Designing a minibinder against a sigma-54-dependent Fis family regulator

Our target comes from a sigma-54-dependent Fis family transcriptional regulator of an Omnitrophica bacterium: MVTIQAPPLRDHLEDLEELVRHFTLRISAREGLPEKSPSHGFLDALRKWHWPGNVRELENTIESALILGEGEHFEVQDLPSYIRTREPSGTLPPSQASPETSIPESATLEEVEKRMLMKALDECGGNQSEAARRLGITRRTLAYRREKYGI

Our starting design is a minibinder of 90 residues: SVLMTISMYERLVKSLKRSKRKIHKKIYREFLEKAAKDPGNRDYHYAEYRAKADELNATYDRIFDKQYEIFLKKLKIAIERAKARAALNA

Backbone model:
């Protein structure tokens, strides 16, 4: 039987932000959840913790923050209390602007759908998982529709 | 109108996402409670949660795709009505 040991996470905290991004992308795709970026305070709190459960504990922390948390960013309050040492002052989230939509009077259903798909993909920088979430469809359905329209 | 049809669909999608999130949070919290009461078996309790989360994801994927098909049918009708109105005003 072969035992594989990884170094403690506290010994390579310079990798922390990359690991957070990795787990965020993997878990959000699996659960169909919006991707989040970490706030400064969130990362600072993670850096101060000694991570007795190493990378596995970090993954569990990110999963919990994604599933249970609110808003567009990871914030300190999304962390378990034993990791938080001091809570930063809360700020109101910025309001989101509604996108403008213009539909030509002569458009067919196919032309309108194609424009909706392209707009969603452009807004998401080509990220199919995010675009599908915005459109309210599965990634598989988005992929099928993209192939149908050659986009 | 075409814009109203799109807006109503967008509100429906937001409502469905909220409903799914509520259930997802509930089953995740149930896992956390079980794991806290039985920490030596955390992996077993996580597997039980994972099965429920996979079922939830599959259920809502089917709902989302069905509602998109319904939306496309409504959108086609709204587009045809907009064309008819434009033709009358030409």
């Amino acid at each position: 039987m072969v035992t594989i040991q990884a170094p403690p996470l506290r010994d390579h905290l310079e990798d922390l932000e990359e690991l957070v991004r990795h787990f965020t992308l993997r878990i959000s795709a699996r659960e169909g959840l919006p991707e989040k970026s970490p706030s400064h305070g969130f990362l600072d709190a993670l850096r101060k913790w000694h991570w007795p459960g190493n990378v596995r504990e970090l993954e569990n922390t990110i999963e919990s923050a994604l599933i249970l948390g609110e808003g567009e960013h990871f914030e300190v309050q999304d962390l378990p209390s034993y990791i938080r040492t001091r809570e930063p002052s809360g700020t109101l989230p910025p309001s989101q602007a509604s996108p403008e939509t213009s539909i030509p009077e002569s458009a067919t259903l196919e032309e309108v759908e194609k424009r909706m798909l392209m707009k969603a993909l452009d807004e998401c920088g080509g990220n199919q998982s995010e675009a599908a979430r915005r459109l309210g469809i599965t990634r598989r359905t988005l992929a099928y529709r993209r192939e149908k329209y050659g986009i | 109108s075409v814009l109203m049809t799109i807006s109503m669909y967008e509100r429906l999608v937001k409502s469905l996402k909220r409903s799914k999130r509520k259930i997802h949070k509930k089953i995740y919290r149930e896992f956390l409670e079980k794991a806290a009461k039985d920490p030596g078996n955390r992996d077993y309790h996580y597997a039980e949660y994972r099965a429920k989360a996979d079922e939830l994801n599959a259920t809502y994927d089917r709902i989302f795709d069905k509602q998109y098909e319904i939306f496309l049918k409504k959108l086609k009708i709204a587009i045809e009505r907009a064309k008819a109105r434009a033709a009358l005003n030409a």

Two binder helices lie across a site with two parts. One includes the target's Glu31, Glu63, Ile67 and Leu68. The other runs from the target's hydrophobic Ile103, Leu109, Val112 and Met116 to its loop at Gly136 through Thr138.

All the structures and outcomes we discuss are computed, and none has been confirmed by experiment. Each trial makes replacements in the best binder so far, which we call the reference.

1. We begin with V2I+S7K+F64M. The binder's Val2 rests on target Ile103 and its Phe64 on target Gly136, while its Ser7 has no steady partner. The variant likely binds on par with the reference, so we keep the starting design. Isoleucine and methionine preserve the packing, and the lysine only grazes target Glu100, which may be why little changes.

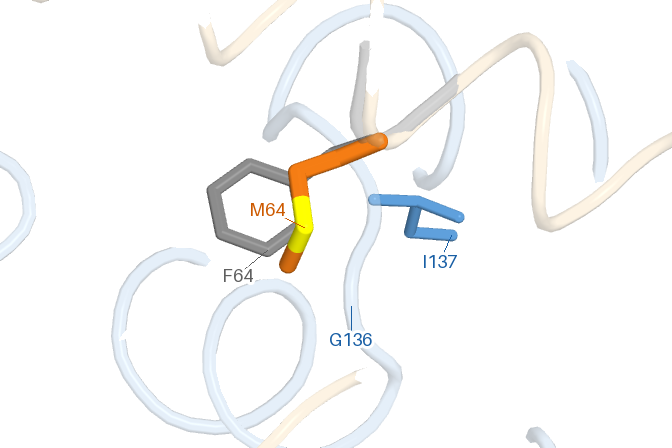
F64M beside target Gly136 and Ile137, with the old side chain gray, the new one orange and target residues blue, as in every close-up. Throughout, dashed lines are the polar contacts of just the one model drawn; only those that persist from model to model count as bonds in the text.

2. Next is Y28F+Y46N. Binder Tyr28 lies against target Glu63, Ser64, Ile67 and Leu68, and binder Tyr46 hydrogen-bonds to that glutamate. Following these replacements, predicted binding is about as strong as before, and the reference stays. Phenylalanine keeps the packing, whereas asparagine loses contact. Neither tyrosine hydroxyl seems essential, though rearranged hydrogen bonds around target Glu31 could mask a loss.

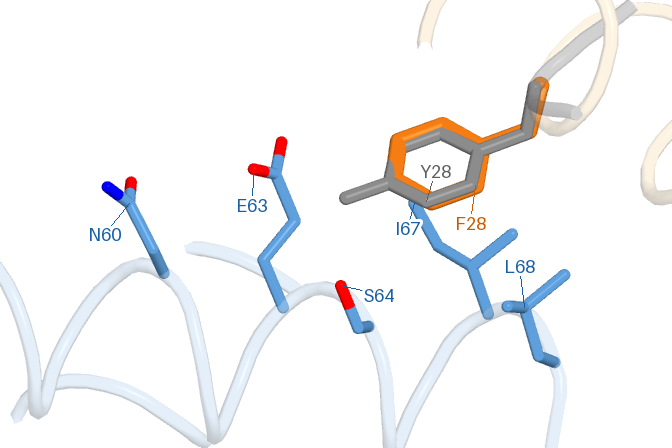
Y28F with target Glu63, Ser64, Ile67 and Leu68.

3. In F64N+I79V, we change the ring on target Gly136 and the isoleucine on target Leu109 and Val112. The pair is likely a wash and is not kept. Asparagine only brushes the glycine, and valine meets target Thr108 instead. Apparently the binder can spare some hydrophobic bulk here.

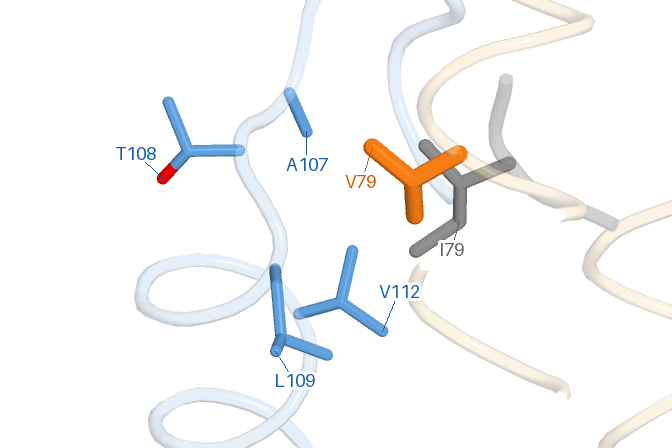
I79V with target Thr108, Leu109 and Val112.

4. Now F64H alone replaces the phenylalanine on target Gly136. With it, the binder is expected to bind more tightly, and this becomes our reference. Histidine retains the packing and adds a hydrogen bond to the glycine's backbone. Glycine leaves its backbone accessible, so a ring with polar nitrogens plausibly offers a fit that methionine and asparagine do not.

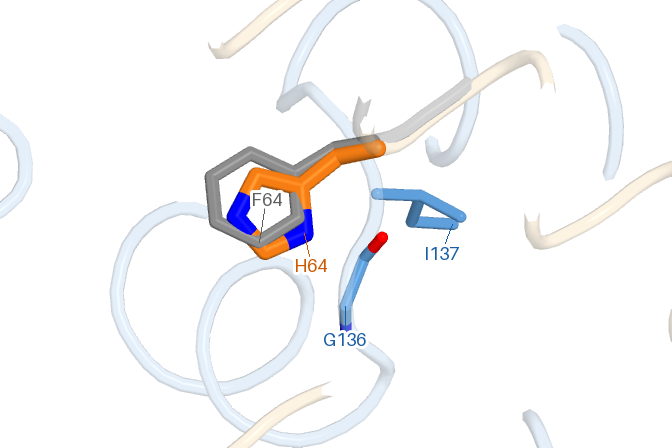
F64H with target Gly136 and Ile137.

5. N57K replaces an asparagine that hydrogen-bonds to target Glu31 and the backbone of target Arg30. Relative to the reference, predicted binding is essentially unchanged, so asparagine stays. Lysine lies against both residues without those bonds, which suggests that they are worth little or that packing makes up for them.

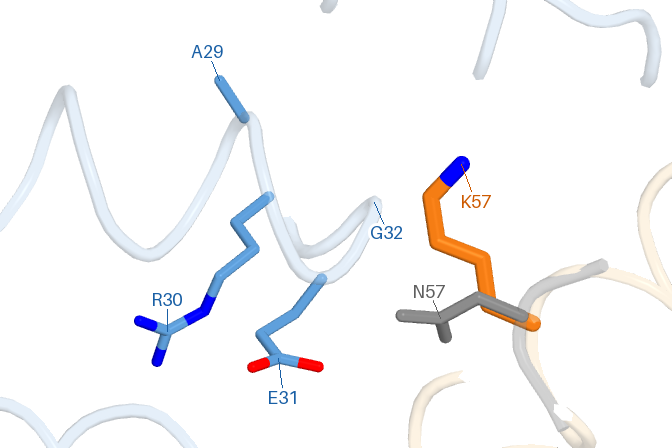
N57K with target Arg30, Glu31 and Gly32.

6. Consider D65R+F71V. Binder Asp65 hydrogen-bonds to target Thr138, backbone included, and to target Thr141; binder Phe71 covers target Met116. This variant is likely looser than the reference, and we drop it. Arginine merely skims the loop, and valine loses the methionine. Arginine cannot accept hydrogen bonds as a carboxylate does, but either replacement could be responsible.

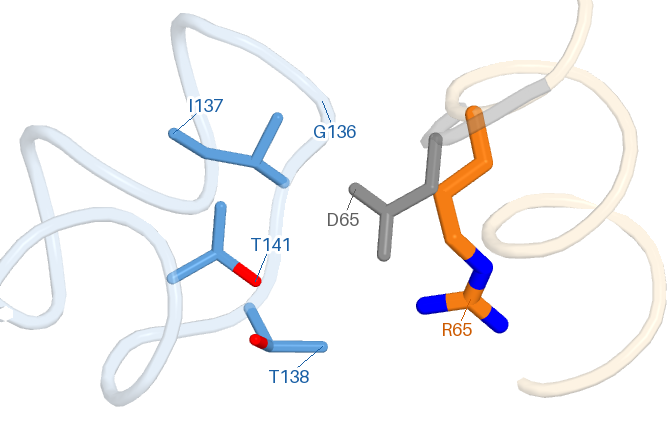
D65R with target Gly136, Thr138 and Thr141.

7. K17M+D65E+F71L revisits those two positions, along with a lysine that bonds to the backbone of target Arg133. Following these replacements, modelled binding is about as strong as before, and the reference holds. Glutamate keeps the threonine bonds, leucine reaches target Met116, and methionine leans on target Arg133. Conserved chemistry probably explains the tolerance. Binder His64 loses its hydrogen bond, perhaps offset by new packing from the binder's first helix.

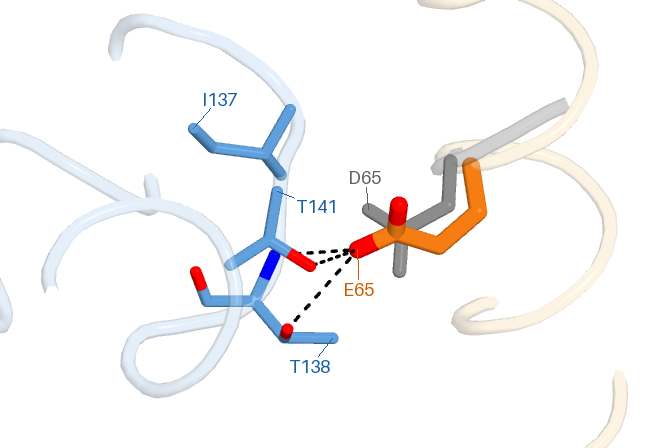
D65E with target Ile137, Thr138 and Thr141.

8. We turn to H24T+Y68E. Binder His24 sits against target Glu31 and Ile67, while binder Tyr68 bonds to target Glu113 and rests on target Ile137. The pair is likely a large setback and is discarded. The prediction cannot place this binder reliably, so we have no new contacts to read. Lost ring packing or an acid facing target Glu113 might be to blame.

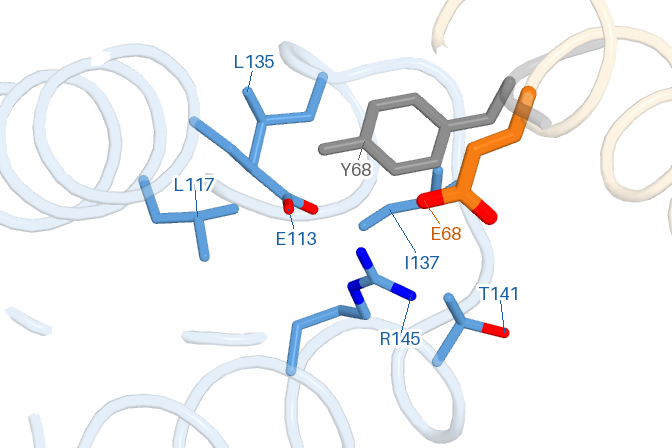
Y68E, with the variant laid onto the reference pose, near target Glu113, Ile137 and Arg145.

9. K25F+D65M replaces a lysine that touches target Leu68 and forms a salt bridge with target Glu70, plus the aspartate bonded to the target's threonines. With these, the binder is expected to bind far less tightly, and we keep neither. Phenylalanine retains only the leucine contact, and methionine finds no steady partner. Losing polar contacts in both parts of the site is a plausible cause.

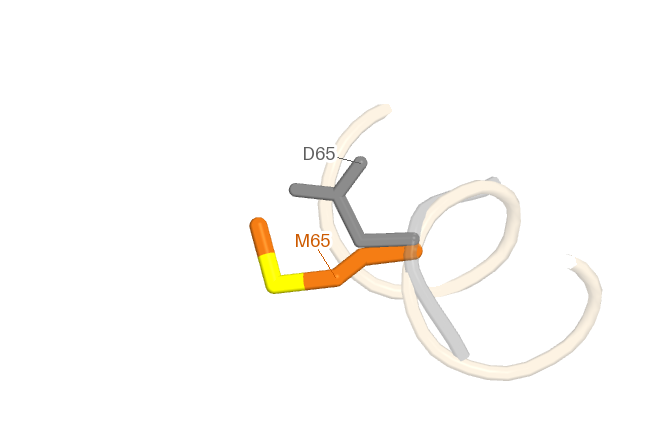
D65M, with the old binder laid onto the new pose and no target residue near enough to draw.

10. E69D shortens a glutamate that, in the current reference, only just reaches target Arg145. Predicted binding persists about unchanged, and so the reference stays. Aspartate makes no steady contact, suggesting that this marginal charge pairing contributes little.

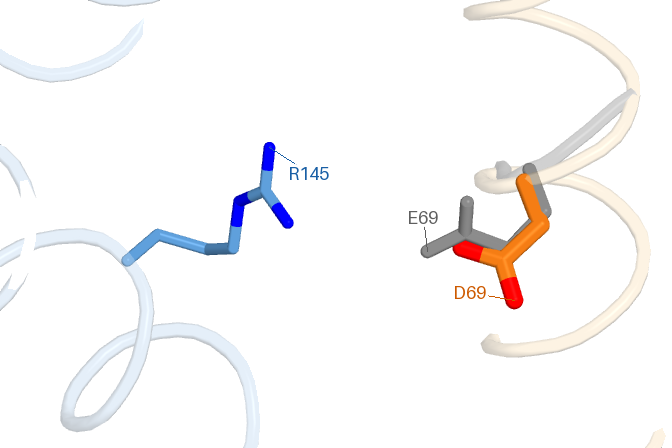
E69D with target Arg145.

11. Now take R11E+K17H+R21Y. Binder Arg11 has no steady partner, and binder Lys17 bonds to the backbone of target Arg133. Binder Arg21 bonds to the target backbone at Leu66, Ile67 and Gly69, close to target Lys36. This variant is likely tighter than the reference, and all three replacements carry forward. Histidine keeps the backbone bond. Tyrosine lies on target Leu33 and Pro34 and bonds to target Arg133 and the backbone of target Gly32. The new ring contacts and reduced repulsion between positive charges may both help, but we cannot divide the credit.

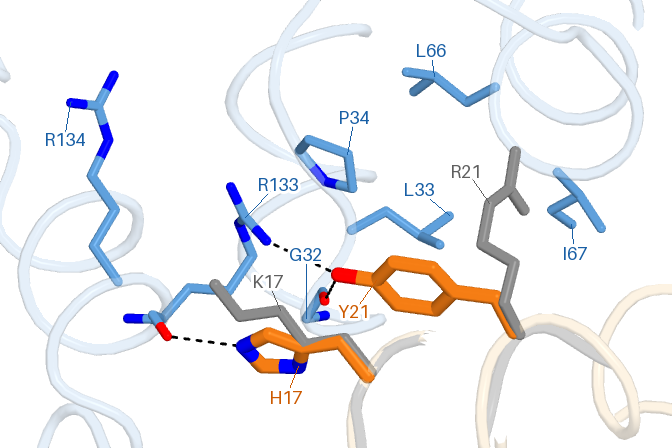
R21Y and K17H with target Gly32, Leu33, Pro34 and Arg133.

12. Y21F+L75I+I79F changes that tyrosine and two side chains resting on target Leu109 and Val112. Following these replacements, the binder is predicted to bind much more weakly, so we leave them behind. Binder Phe21 packs without hydrogen bonds, binder Ile75 keeps only target Leu109, and binder Phe79 meets target Ile103, Ala107 and Val112. The binder's His64 and Asp65 also lose bonds to the target loop. The missing hydroxyl and the altered packing could each contribute.

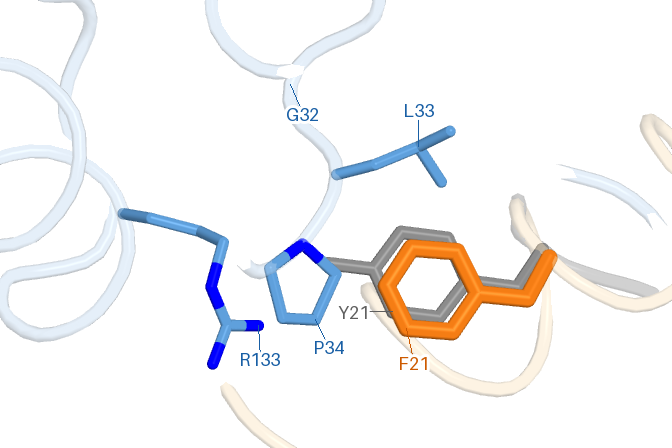
Y21F with target Gly32, Leu33, Pro34 and Arg133.

13. In N57A+L72M, the old asparagine bonds to target Glu31 and the old leucine touches target Glu113. The pair is likely a setback and is not kept. Alanine loses contact, while methionine adds target Leu109. Since lysine is tolerated at binder position 57, the lost bond alone is a weak explanation. It may matter more that binder Asp65 lets go of target Thr138.

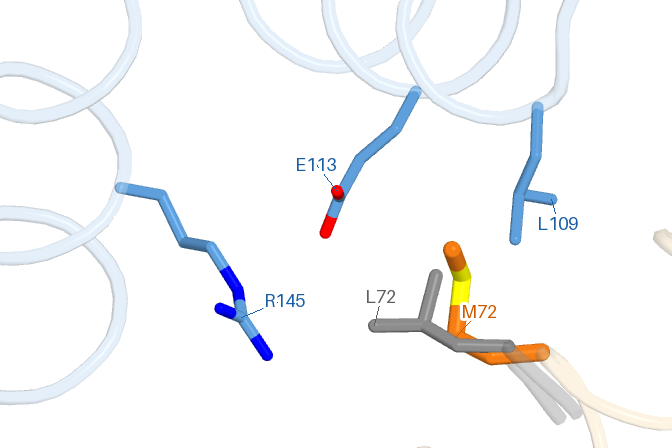
L72M with target Leu109, Glu113 and Arg145.

14. Next comes R42L+L72Y+A86R. The old arginine grazes target Asn60, the leucine touches target Glu113, and the alanine meets target Glu105. With these replacements, the binder is expected to bind less tightly, and the reference stands. Binder Leu42 has no steady partner, though the new tyrosine and arginine gain hydrogen bonds to target Glu113 and the backbone of target Glu105, respectively. Binder Asp65 again loses target Thr138, possibly outweighing those gains.

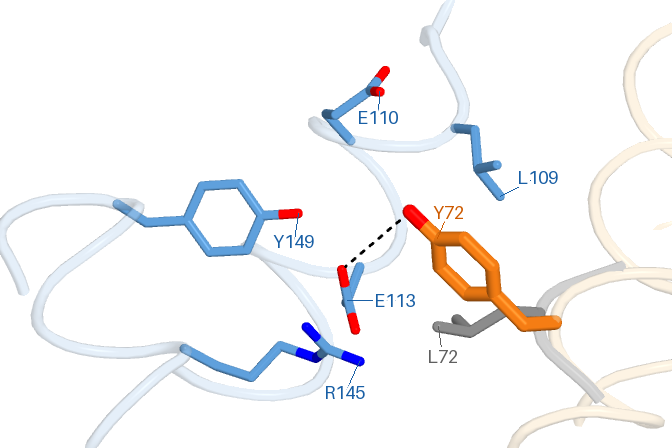
L72Y with target Leu109, Glu113 and Tyr149.

15. K25R+H64T+D65F changes the binder's partners for target Glu70, Gly136 and the two threonines. Relative to the reference, predicted binding deteriorates sharply, and we discard the variant. Arginine preserves the salt bridge and packing, but threonine and phenylalanine make only glancing contacts. That points to the hydrogen bonds lost around the target loop as the likely cause.

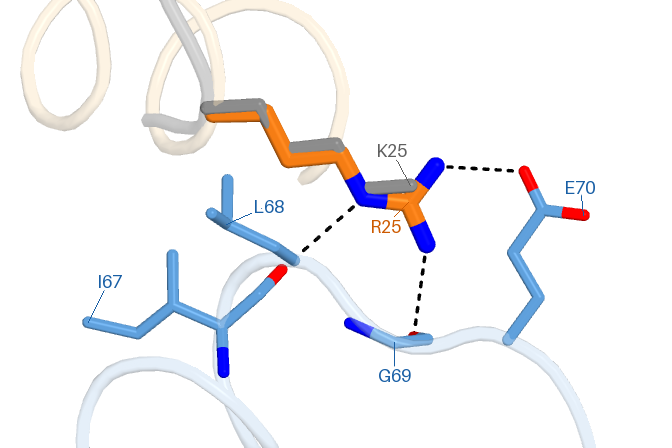
K25R with target Ile67, Leu68 and Glu70.

16. R42Y+R81E replaces two arginines, the first brushing target Asn60 and the second without a steady partner. This variant is likely tighter than the reference and takes its place. Tyrosine lightly touches target Arg56 and Asn60, and glutamate makes no lasting contact, so the contacts do not explain the gain. Reduced positive charge might help, although the earlier variant with leucine at binder position 42 shows that removing that arginine is no guarantee.

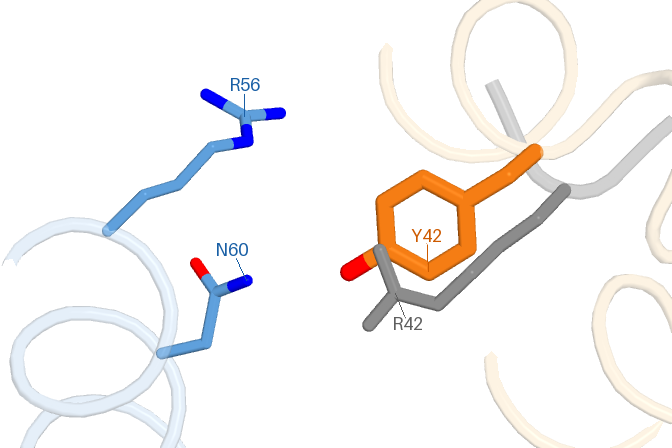
R42Y with target Arg56 and Asn60.

17. Consider L3N+Y21R+H64L. The leucine skims target Thr101 and Ile103, the tyrosine bridges target Gly32 and Arg133, and the histidine bonds to target Gly136. Following these replacements, predicted binding is weaker, and the reference stays. Asparagine remains peripheral, arginine returns to the neighborhood of target Lys36, and leucine packs without a hydrogen bond. Binder Asp65 also loses target Thr138. Renewed repulsion and a poorer hold on the loop may both be involved.

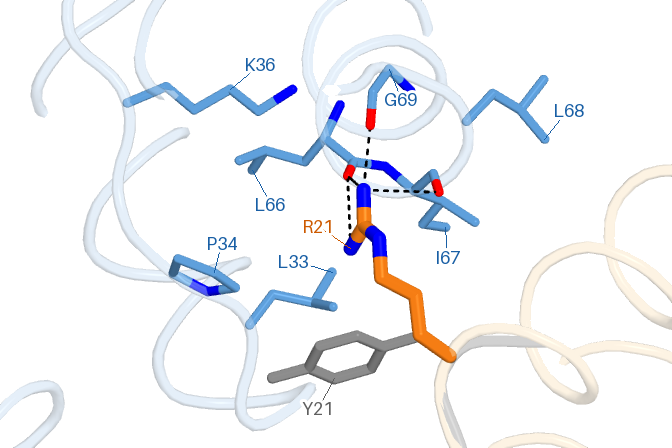
Y21R with target Leu33, Lys36, Leu66, Ile67 and Gly69.

The best design overall comes from trial 16. It carries R11E+K17H+R21Y+R42Y+F64H+R81E and is predicted to bind far better than the start, with a confidently modelled interface.

Its sequence is: SVLMTISMYEELVKSLHRSKYKIHKKIYREFLEKAAKDPGNYDYHYAEYRAKADELNATYDRIHDKQYEIFLKKLKIAIEEAKARAALNA

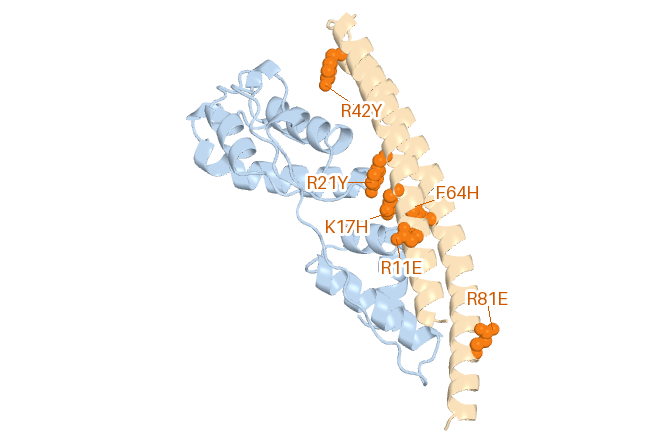
The whole final complex, with the target pale blue, the binder pale orange and the side chains that differ from the start as orange spheres.

So what does this target want? The predictions most consistently favor hydrogen bonds to its Gly136 to Thr138 loop, with histidine at binder position 64 and aspartate or glutamate at 65. They also favor binder Tyr21 and His17 beside target Arg133, introduced together with binder Glu11, and the binder pair Tyr42 and Glu81, for reasons that remain unclear.

Around these, the favored designs keep an aromatic ring at binder position 28 against target Ile67 and Leu68, a positive charge at binder position 25 for target Glu70, and hydrophobic side chains at binder positions 71, 75 and 79 along target Leu109, Val112 and Met116. They also retain the binder's His24, Tyr68 and Leu72.

The predictions argue against a basic or hydrophobic residue at binder position 65, against giving up the binder's His24 and Tyr68 together, and against gaining contacts elsewhere at the expense of target Thr138. Each of these warnings rests on combined replacements, so the share of any single residue remains an inference.